A minibinder for a DUF6894 protein, mutant by mutant

The starting design is a 94-residue minibinder that lays its first strand alongside a strand of its target, a DUF6894 domain-containing protein from Pseudomonadota. Its first helix rests against a helical stretch of the target. All structures and outcomes here come from computational prediction, not measurement, and real binding may differ.

The target sequence: MARYYFDVHDGGPRFDDTGTELAELENVREQAKRLLPDIAREEIPREGDQRTFTVLVKDEGGKPVYSATLTFAGLWLHGQAEPVHLS

The starting binder: SDDYYFLLPIRDFYPLDEEVFVITLTYTDFDTNETLTITMVFLPDSITITFTLARDGRVVRTATITVSRDDLRRDLDRVLDEVRDAYDRFMAAQ

Backbone model:
């Protein structure tokens, strides 16, 4: 068992000051991979055309061991073909 | 396997067929200096998935699979299995 810290960056850092005990490094990768799709499911339907979410995983000594980044980039094509008609 | 979480954006967003958007997942292992990038382009009729593996900052391999949104509507699990198989083949290649 080792403790890992999952810092989230969504416009700015949100440091994990609690950490999670995990038995194996593969469980660390799994948790980082799972976290991003859940964030995307909740955040992408909201207004916005570009979002970046990063999970940085560090060990107890602060050494980076893994990172996962999700970037969403969308286009507002729904019902609007050209920007000149905005307003 | 637990390596298939990248399929969730396809499962969650394939019904949104009136929008064009890109979701990119980048996974970096600092012990091996490997980066896996999965780029999913959601187009009106299809979703294109590109896998890219880089090691020490150099692209080692890339592969692309395109799936139809109509096929996803007909049999979601079968299409996701095809994407998973493509991913497994990509990750197993050396």
């Amino acid at each position: 068992m080792a403790r890992y810290y999952f810092d989230v960056h969504d416009g700015g850092p949100r440091f994990d000051d609690t950490g999670t005990e995990l038995a194996e490094l593969e469980n660390v990768r799994e948790q980082a991979k799972r976290l991003l799709p859940d964030i995307a499911r909740e955040e992408i339907p909201r207004e916005g055309d570009q979002r970046t979410f990063t999970v940085l995983v560090k060990d107890e000594g602060g050494k980076p061991v893994y990172s996962a980044t999700l970037t969403f980039a969308g286009l507002w094509l729904h019902g609007q073909a050209e920007p000149v008609h905005l307003s | 396997s637990d390596d298939y979480y990248f399929l969730l954006p396809i499962r969650d967003f394939y019904p949104l067929d009136e929008e064009v958007f890109v979701i990119t997942l980048t996974y970096t292992d600092f012990d091996t200096n490997e980066t896996l990038t999965i780029t999913m382009v959601f187009l009106p009729d299809s979703i294109t998935i590109t896998f890219t593996l880089a090691r020490d900052g150099r692209v080692v391999r890339t592969a692309t699979i395109t799936v139809s949104r109509d096929d996803l509507r007909r049999d979601l699990d079968r299409v996701l299995d095809e994407v998973r198989d493509a991913y497994d083949r990509f990750m197993a290649a050396q």

Every substitution is in the binder. Each mutant is compared with the template, meaning the best design so far.

Is aspartate in place of Leu8, with glutamate in place of Thr24, a predicted gain, loss or wash? A wash, so the template stays. Position 8 trades packing against target Pro37 for a salt bridge to target Arg41, but also brings its negative charge near target Asp38. These effects may cancel. Glu24 keeps the backbone hydrogen bond to target Thr71.

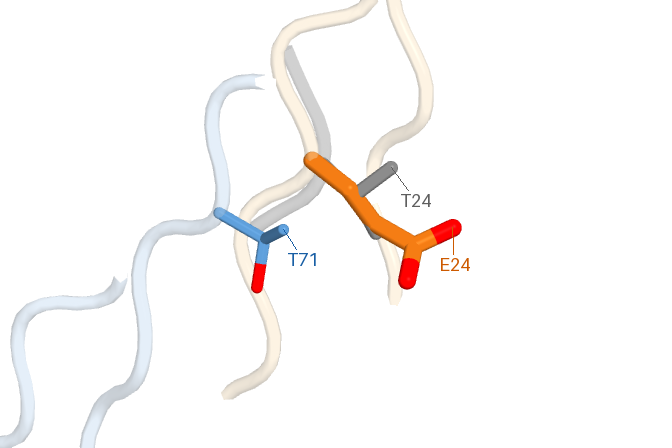
Glutamate in place of Thr24 beside target Thr71, with the old side chain gray, the new one orange and the target blue. These views use one predicted model apiece and draw its polar contacts as dashes; only those that persist from model to model count as bonds in the text.

Does aspartate in place of Tyr27, with arginine in place of Phe30, make a better predicted binder? No, a far worse one, with no reliable placement on the target. Tyr27 lay against target Lys33, Tyr66 and Ala68, while Phe30 covered target Leu56 and Pro64 through Ser67. Charged groups probably make poor replacements for rings on this largely nonpolar surface.

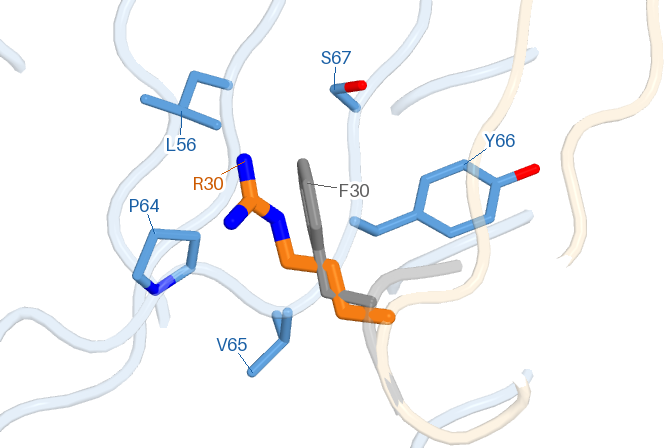
Arginine in place of Phe30, overlaid on the template's pose near target Leu56 and Pro64 through Ser67.

Is predicted binding up, down or flat with glutamate in place of Asp12 and glutamine in place of Ile23? Far down, and the docking becomes uncertain. Asp12 formed a salt bridge with target Arg41, and Ile23 touched target Ile44 and Leu70. Glutamate preserves the charge, so a polar amide among greasy side chains is the likelier cause.

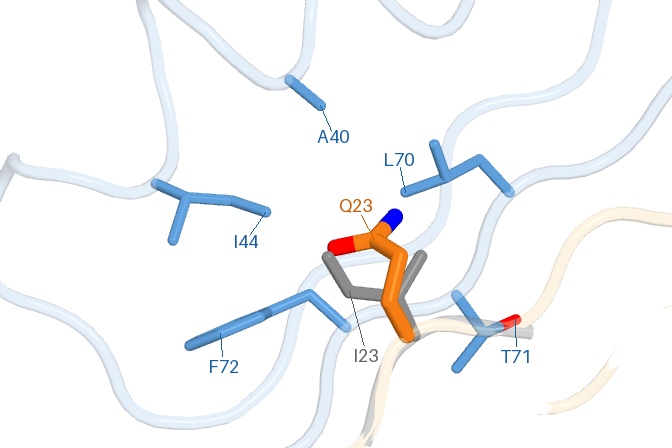
Glutamine in place of Ile23, overlaid on the template's pose near target Ile44, Leu70 and Phe72.

How does modelled binding shift, if at all, with glutamine in place of both Thr26 and Tyr27? It drops steeply, leaving no dependable complex. Thr26 paired with target Thr69 through its backbone, which glutamine could also do. That points tentatively to the loss of the Tyr27 ring.

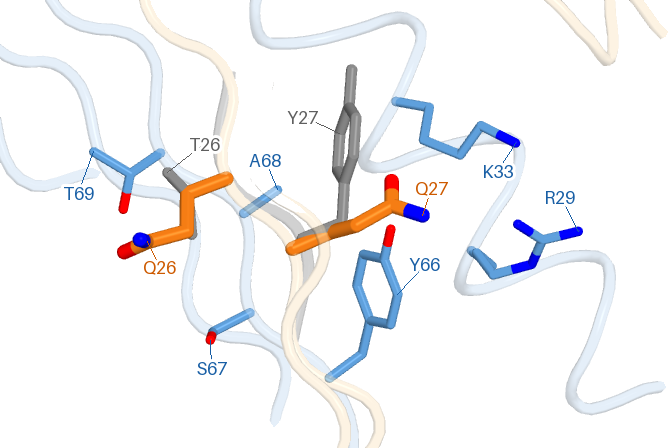
Glutamine in place of Thr26 and Tyr27, near target Lys33, Tyr66, Ala68 and Thr69.

Is asparagine in place of Asp2, with histidine in place of Thr28, harmful or helpful to the predicted complex? Roughly neutral, and the pair is not kept. Asn2 adds a backbone hydrogen bond to target Glu30, and His28 maintains the strand pairing with target Ser67. Elsewhere, binder Phe13 loses its packing against target Ile44.

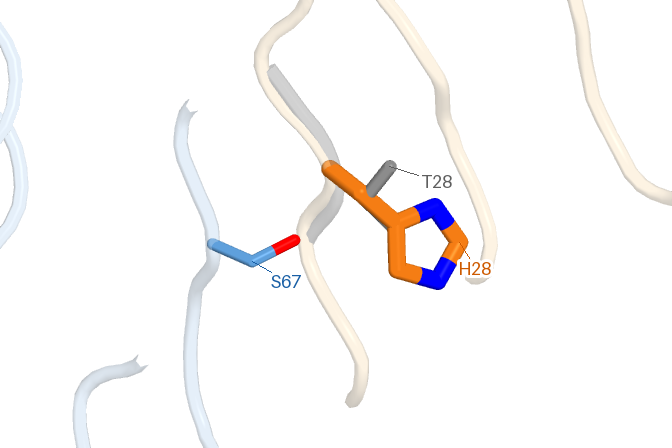
Histidine in place of Thr28, beside target Ser67.

Should we expect a gain, loss or wash from lysine in place of Asp2 and methionine in place of Phe13? A large loss, with no clear bound arrangement. Asp2 only grazed target Glu30, whereas Phe13 rested on target Ile44. Flexible methionine may support that contact less well than a rigid ring.

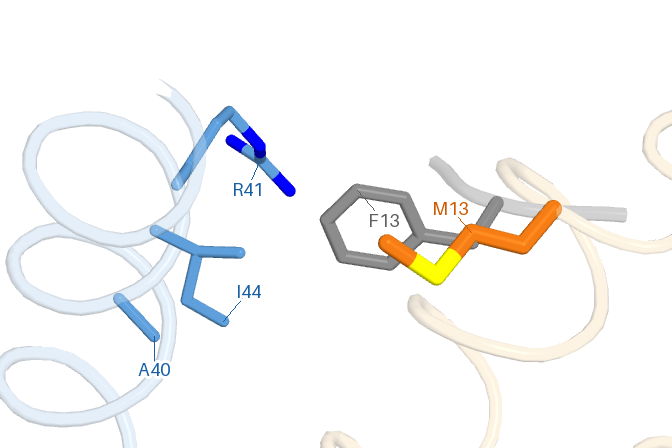
Methionine in place of Phe13, near target Ala40, Arg41 and Ile44.

Does valine in place of Phe13, with asparagine in place of Thr24, improve predicted binding? No, it is far worse, and the binder's position is uncertain. Valine may be too short to reach target Ile44. Asparagine also suits strands less well than threonine, which could unsettle the pairing with target Thr71.

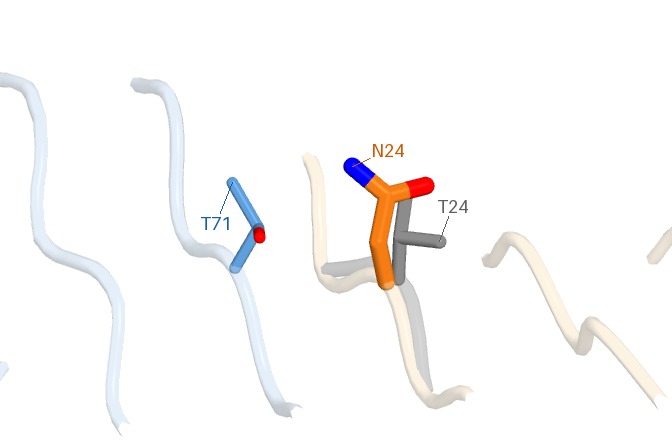
Asparagine in place of Thr24, overlaid on the template's pose beside target Thr71.

Up, down or flat: computed binding with isoleucine in place of Val20 and histidine in place of Ile23? Sharply down, with no trustworthy fit. Val20 paired with target Leu75 and leaned on target Leu77, roles that isoleucine could plausibly fill. Suspicion falls more on histidine, another polar residue facing target Ile44 and Leu70.

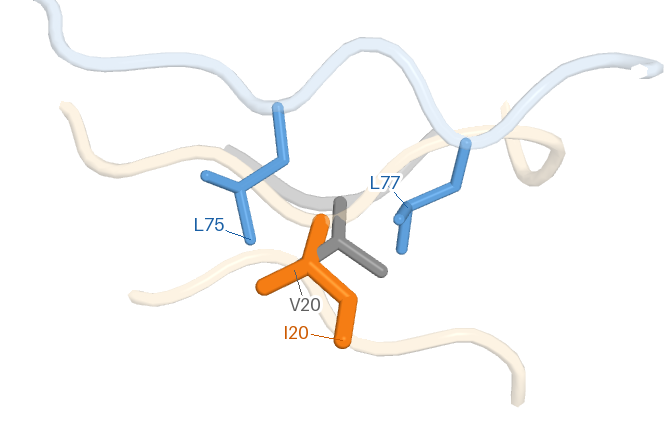
Isoleucine in place of Val20, overlaid on the template's pose near target Leu75 and Leu77.

What happens to predicted binding with glutamate in place of Asp12 and phenylalanine in place of Thr26? It falls a long way, and no convincing complex emerges. The original residues held target Arg41 by a salt bridge and target Thr69 by a backbone bond. Both replacements could in principle do the same, so the contacts leave this result unexplained.

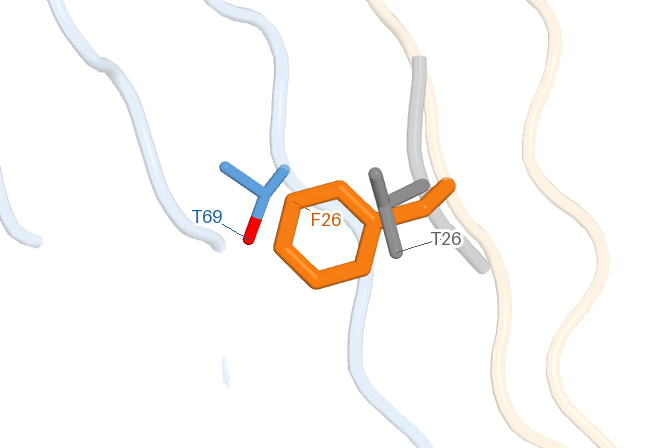
Phenylalanine in place of Thr26, overlaid on the template's pose beside target Thr69.

Does arginine in place of Glu19, with histidine in place of Thr28, harm or help the modelled complex? It helps, and this mutant becomes the template. Glu19 merely brushed target His78. Arg19 forms a salt bridge with target Asp49 and lies against target Phe72 and Trp76, a setting suited to a long, positive side chain. His28 keeps the backbone bond to target Ser67. The new contacts suggest arginine matters, though it is not tested alone.

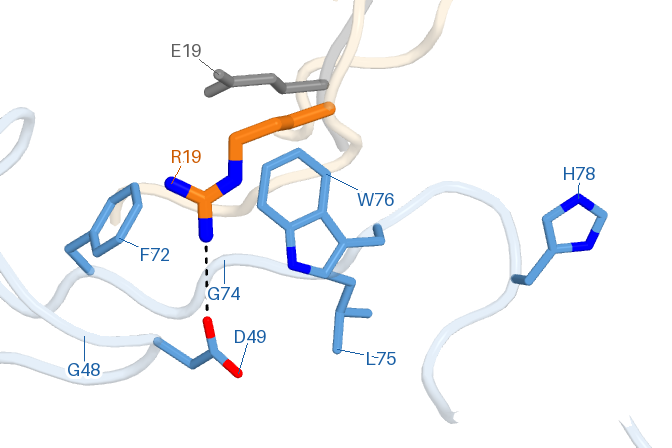
Arginine in place of Glu19, near target Asp49, Phe72, Trp76 and His78.

Is asparagine in place of Asp2, with aspartate in place of Thr26, a computed gain, loss or wash? A wash, leaving the template unchanged. Position 2 goes from no steady contact to a glancing one with target Glu30, and position 26 still pairs with target Thr69.

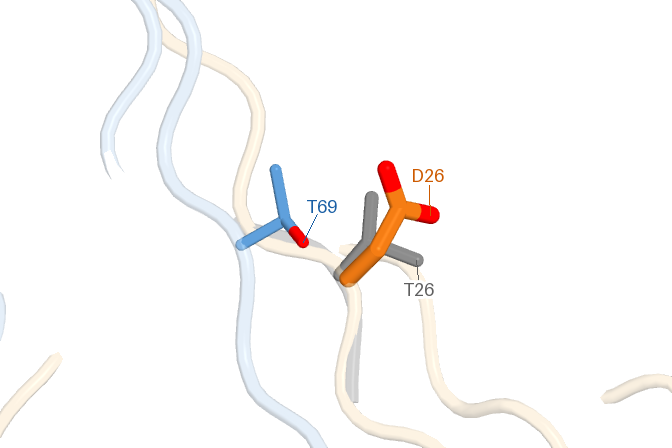
Aspartate in place of Thr26, beside target Thr69.

Does leucine in place of Pro9, with tyrosine in place of Leu25, make a better predicted binder? No, a worse one. Leu9 packs against target Pro37 and Leu70, where proline made little contact. Tyr25 keeps target Leu70, adds target Leu36, Pro37 and Thr69, and hydrogen bonds to the backbone of target Lys33. These added contacts do not explain the decline, though binder Arg11 now sits near target Arg41 and may repel it.

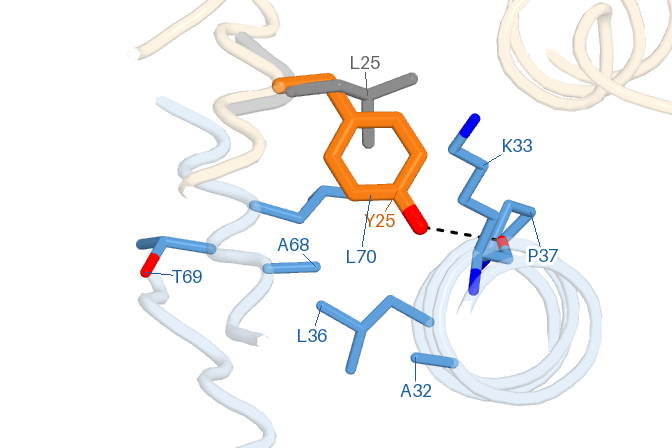
Tyrosine in place of Leu25, near target Lys33, Leu36, Pro37 and Leu70.

Is expected binding up, down or flat with phenylalanine in place of Leu25 and threonine in place of Asp29? Up, and both enter the template. Phe25 reaches target Leu36 as well as Leu70, and binder Phe21 gains target Ile44. Thr29 gives up the salt bridge to target Arg29, while binder Arg19 loses its bridge and binder Ile23 leaves target Leu70. Better filling of the nonpolar space between the target's helix and strand may outweigh those losses.

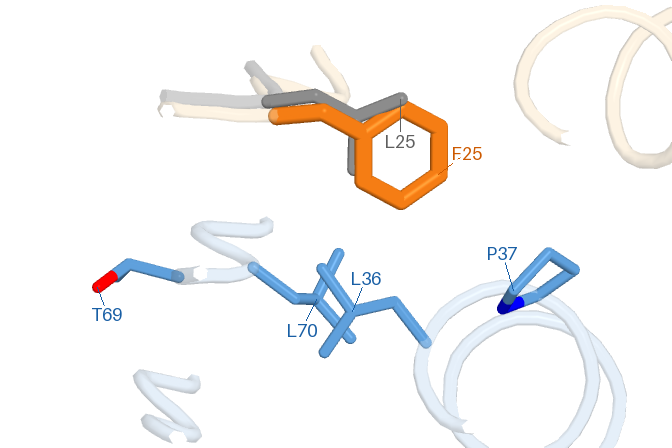
Phenylalanine in place of Leu25, near target Leu36, Pro37 and Leu70.

How does predicted binding shift, if at all, with aspartate in place of Glu18 and threonine in place of His28? It shifts downward. Position 18 still skims target Leu77 and position 28 still pairs with target Ser67, so the cause may be indirect. Binder Phe13 loses target Arg41, and binder Arg19 and Phe21 both lose contact with target Ile44.

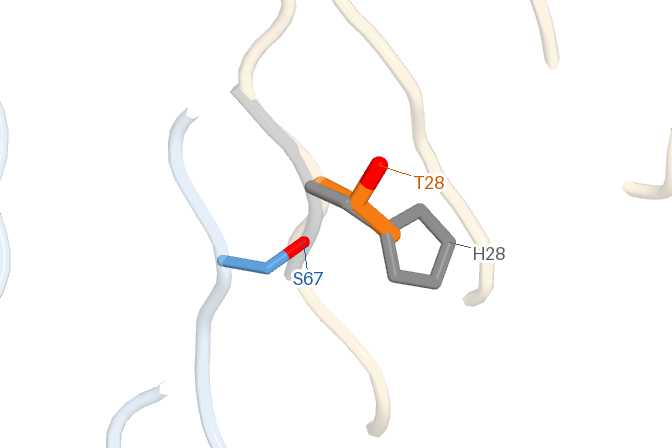
Threonine in place of His28, beside target Ser67.

Is isoleucine in place of Thr24, with leucine in place of Phe25, harmful or helpful to the predicted complex? Very harmful. Ile24 preserves the backbone bond to target Thr71, but Leu25 no longer reaches target Leu36. Binder Phe13 also comes away from target Arg41 and Pro45, suggesting that the fit changes beyond the substituted sites.

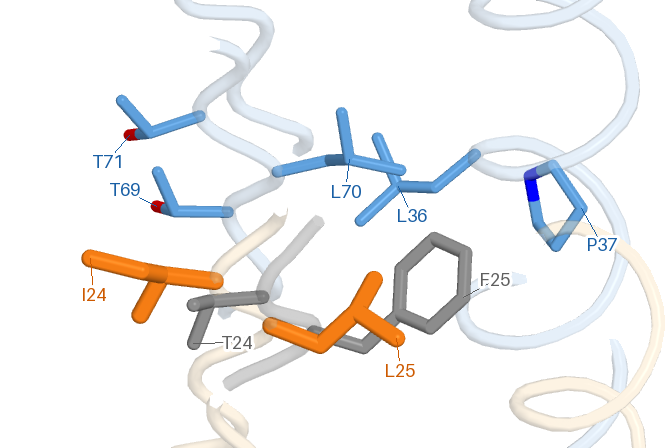
Isoleucine in place of Thr24 and leucine in place of Phe25, near target Leu36, Leu70 and Thr71.

Gain, loss or wash: what is predicted for threonine in place of Asp17 and aspartate in place of Thr26? A gain, and both are carried forward. Their own contacts stay the same, a light touch on target Leu77 and a backbone bond to target Thr69. However, binder Glu18 now packs against target Trp76 and pairs with target Leu77, and binder Arg19 regains its bridge to target Asp49. Asp26 appeared earlier in a neutral pair, so Thr17 may be helping the loop settle, but neither is tested alone.

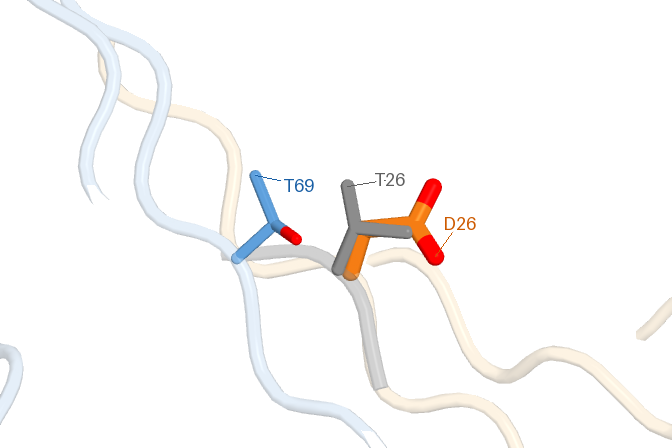
Aspartate in place of Thr26, next to target Thr69.

Does aspartate in place of Glu18, with leucine in place of Phe25, improve computed binding? No, it is far worse. The shorter Asp18 keeps none of glutamate's steady contacts with target Trp76, Leu77 and Gln80, and binder Arg19 loses target Asp49 and Trp76. Leu25 still touches target Leu36 and Leu70 but misses target Pro37. Both sites may contribute.

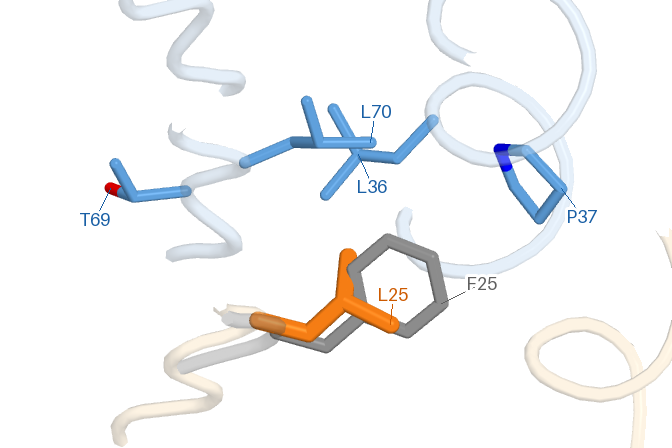
Leucine in place of Phe25, near target Leu36, Pro37 and Leu70.

Up, down or flat: predicted binding with glutamine in place of Arg19 and tyrosine in place of Phe30? Far down. Arg19 bridged to target Asp49, hydrogen bonded to the backbone of target Ile44, Arg46 and Gly48, and lay against target Phe72 and Trp76. Neutral Gln19 makes only faint contacts, and binder Glu18 loses its hold on target Trp76 and Leu77. Tyr30 retains most of phenylalanine's contacts, making the missing arginine the likelier cause.

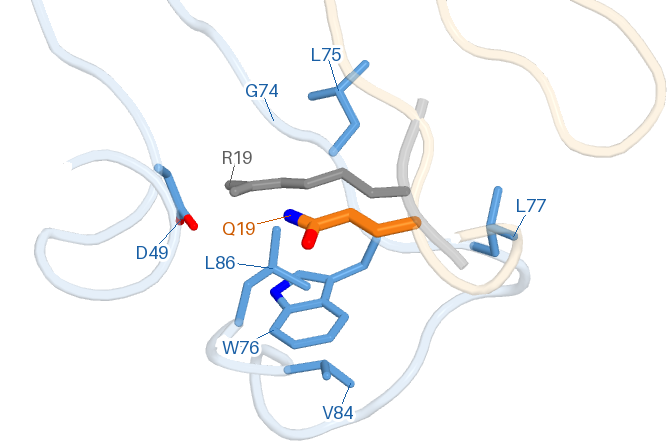
Glutamine in place of Arg19, near target Asp49, Gly74, Leu75 and Trp76.

Which way, if any, does modelled binding move with tyrosine in place of both Ile23 and His28? Steeply downward, and the binder cannot be placed with confidence. Ile23 rested against target Ile44, where a bulky ring may not fit. His28 paired with target Ser67, and harm from tyrosine there cannot be excluded.

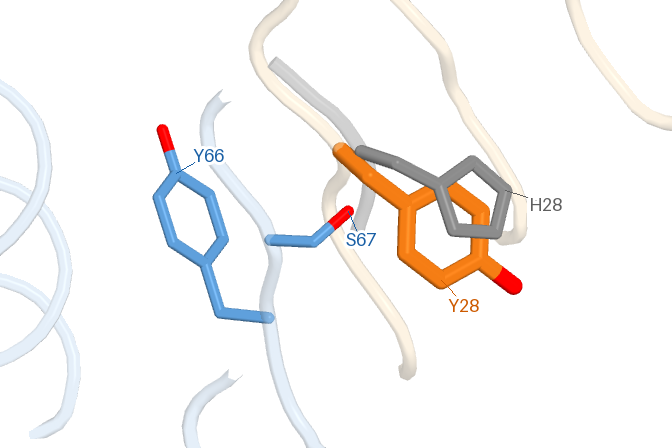
Tyrosine in place of His28, overlaid on the template's pose near target Tyr66 and Ser67.

The best design overall carries Thr17, Arg19, Phe25, Asp26, His28 and Thr29. Its interface is confidently modelled, and it is predicted to bind far better than the start.

Its sequence: SDDYYFLLPIRDFYPLTERVFVITFDYHTFDTNETLTITMVFLPDSITITFTLARDGRVVRTATITVSRDDLRRDLDRVLDEVRDAYDRFMAAQ

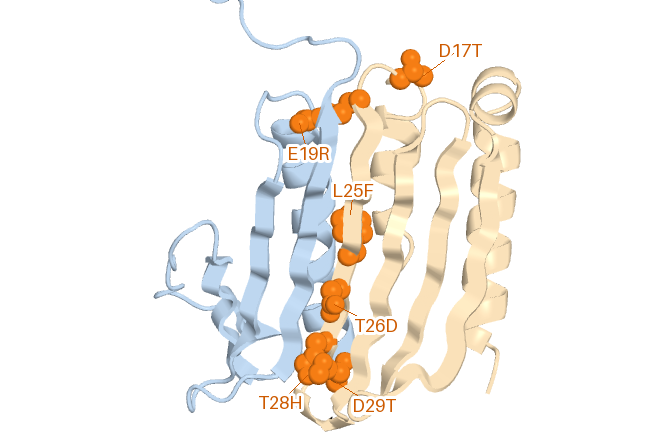
The whole final complex, with the target pale blue, the binder pale orange and the side chains that differ from the start as orange spheres.

For this target, the predictions favor a binder that extends the target's sheet. The even positions from 18 to 30 make backbone hydrogen bonds along target Leu77 to Val65. Some tolerate new side chains, such as glutamate at 24 or aspartate at 26, but a backbone role does not make every replacement safe.

The favored side chains between them are mostly nonpolar. Binder Phe21 and Ile23 join Phe13 from the helix around target Ile44, and Phe25 fills the space by target Leu36, Pro37 and Leu70. The rings of binder Tyr27 and Phe30 cover the area around target Tyr66. Charge has its place too: binder Asp12 meets target Arg41, Glu18 lies against target Trp76, and Arg19 reaches target Asp49 and the nearby backbone.

Because substitutions came in pairs, the cautions are inferences. The predictions argue against polar or bulky residues at binder position 23, against removing the rings at 13, 25, 27 or 30, and against shortening Glu18 or giving up Arg19. They favor phenylalanine at 25, and the mutant with tyrosine there shows that extra contacts alone need not improve a design.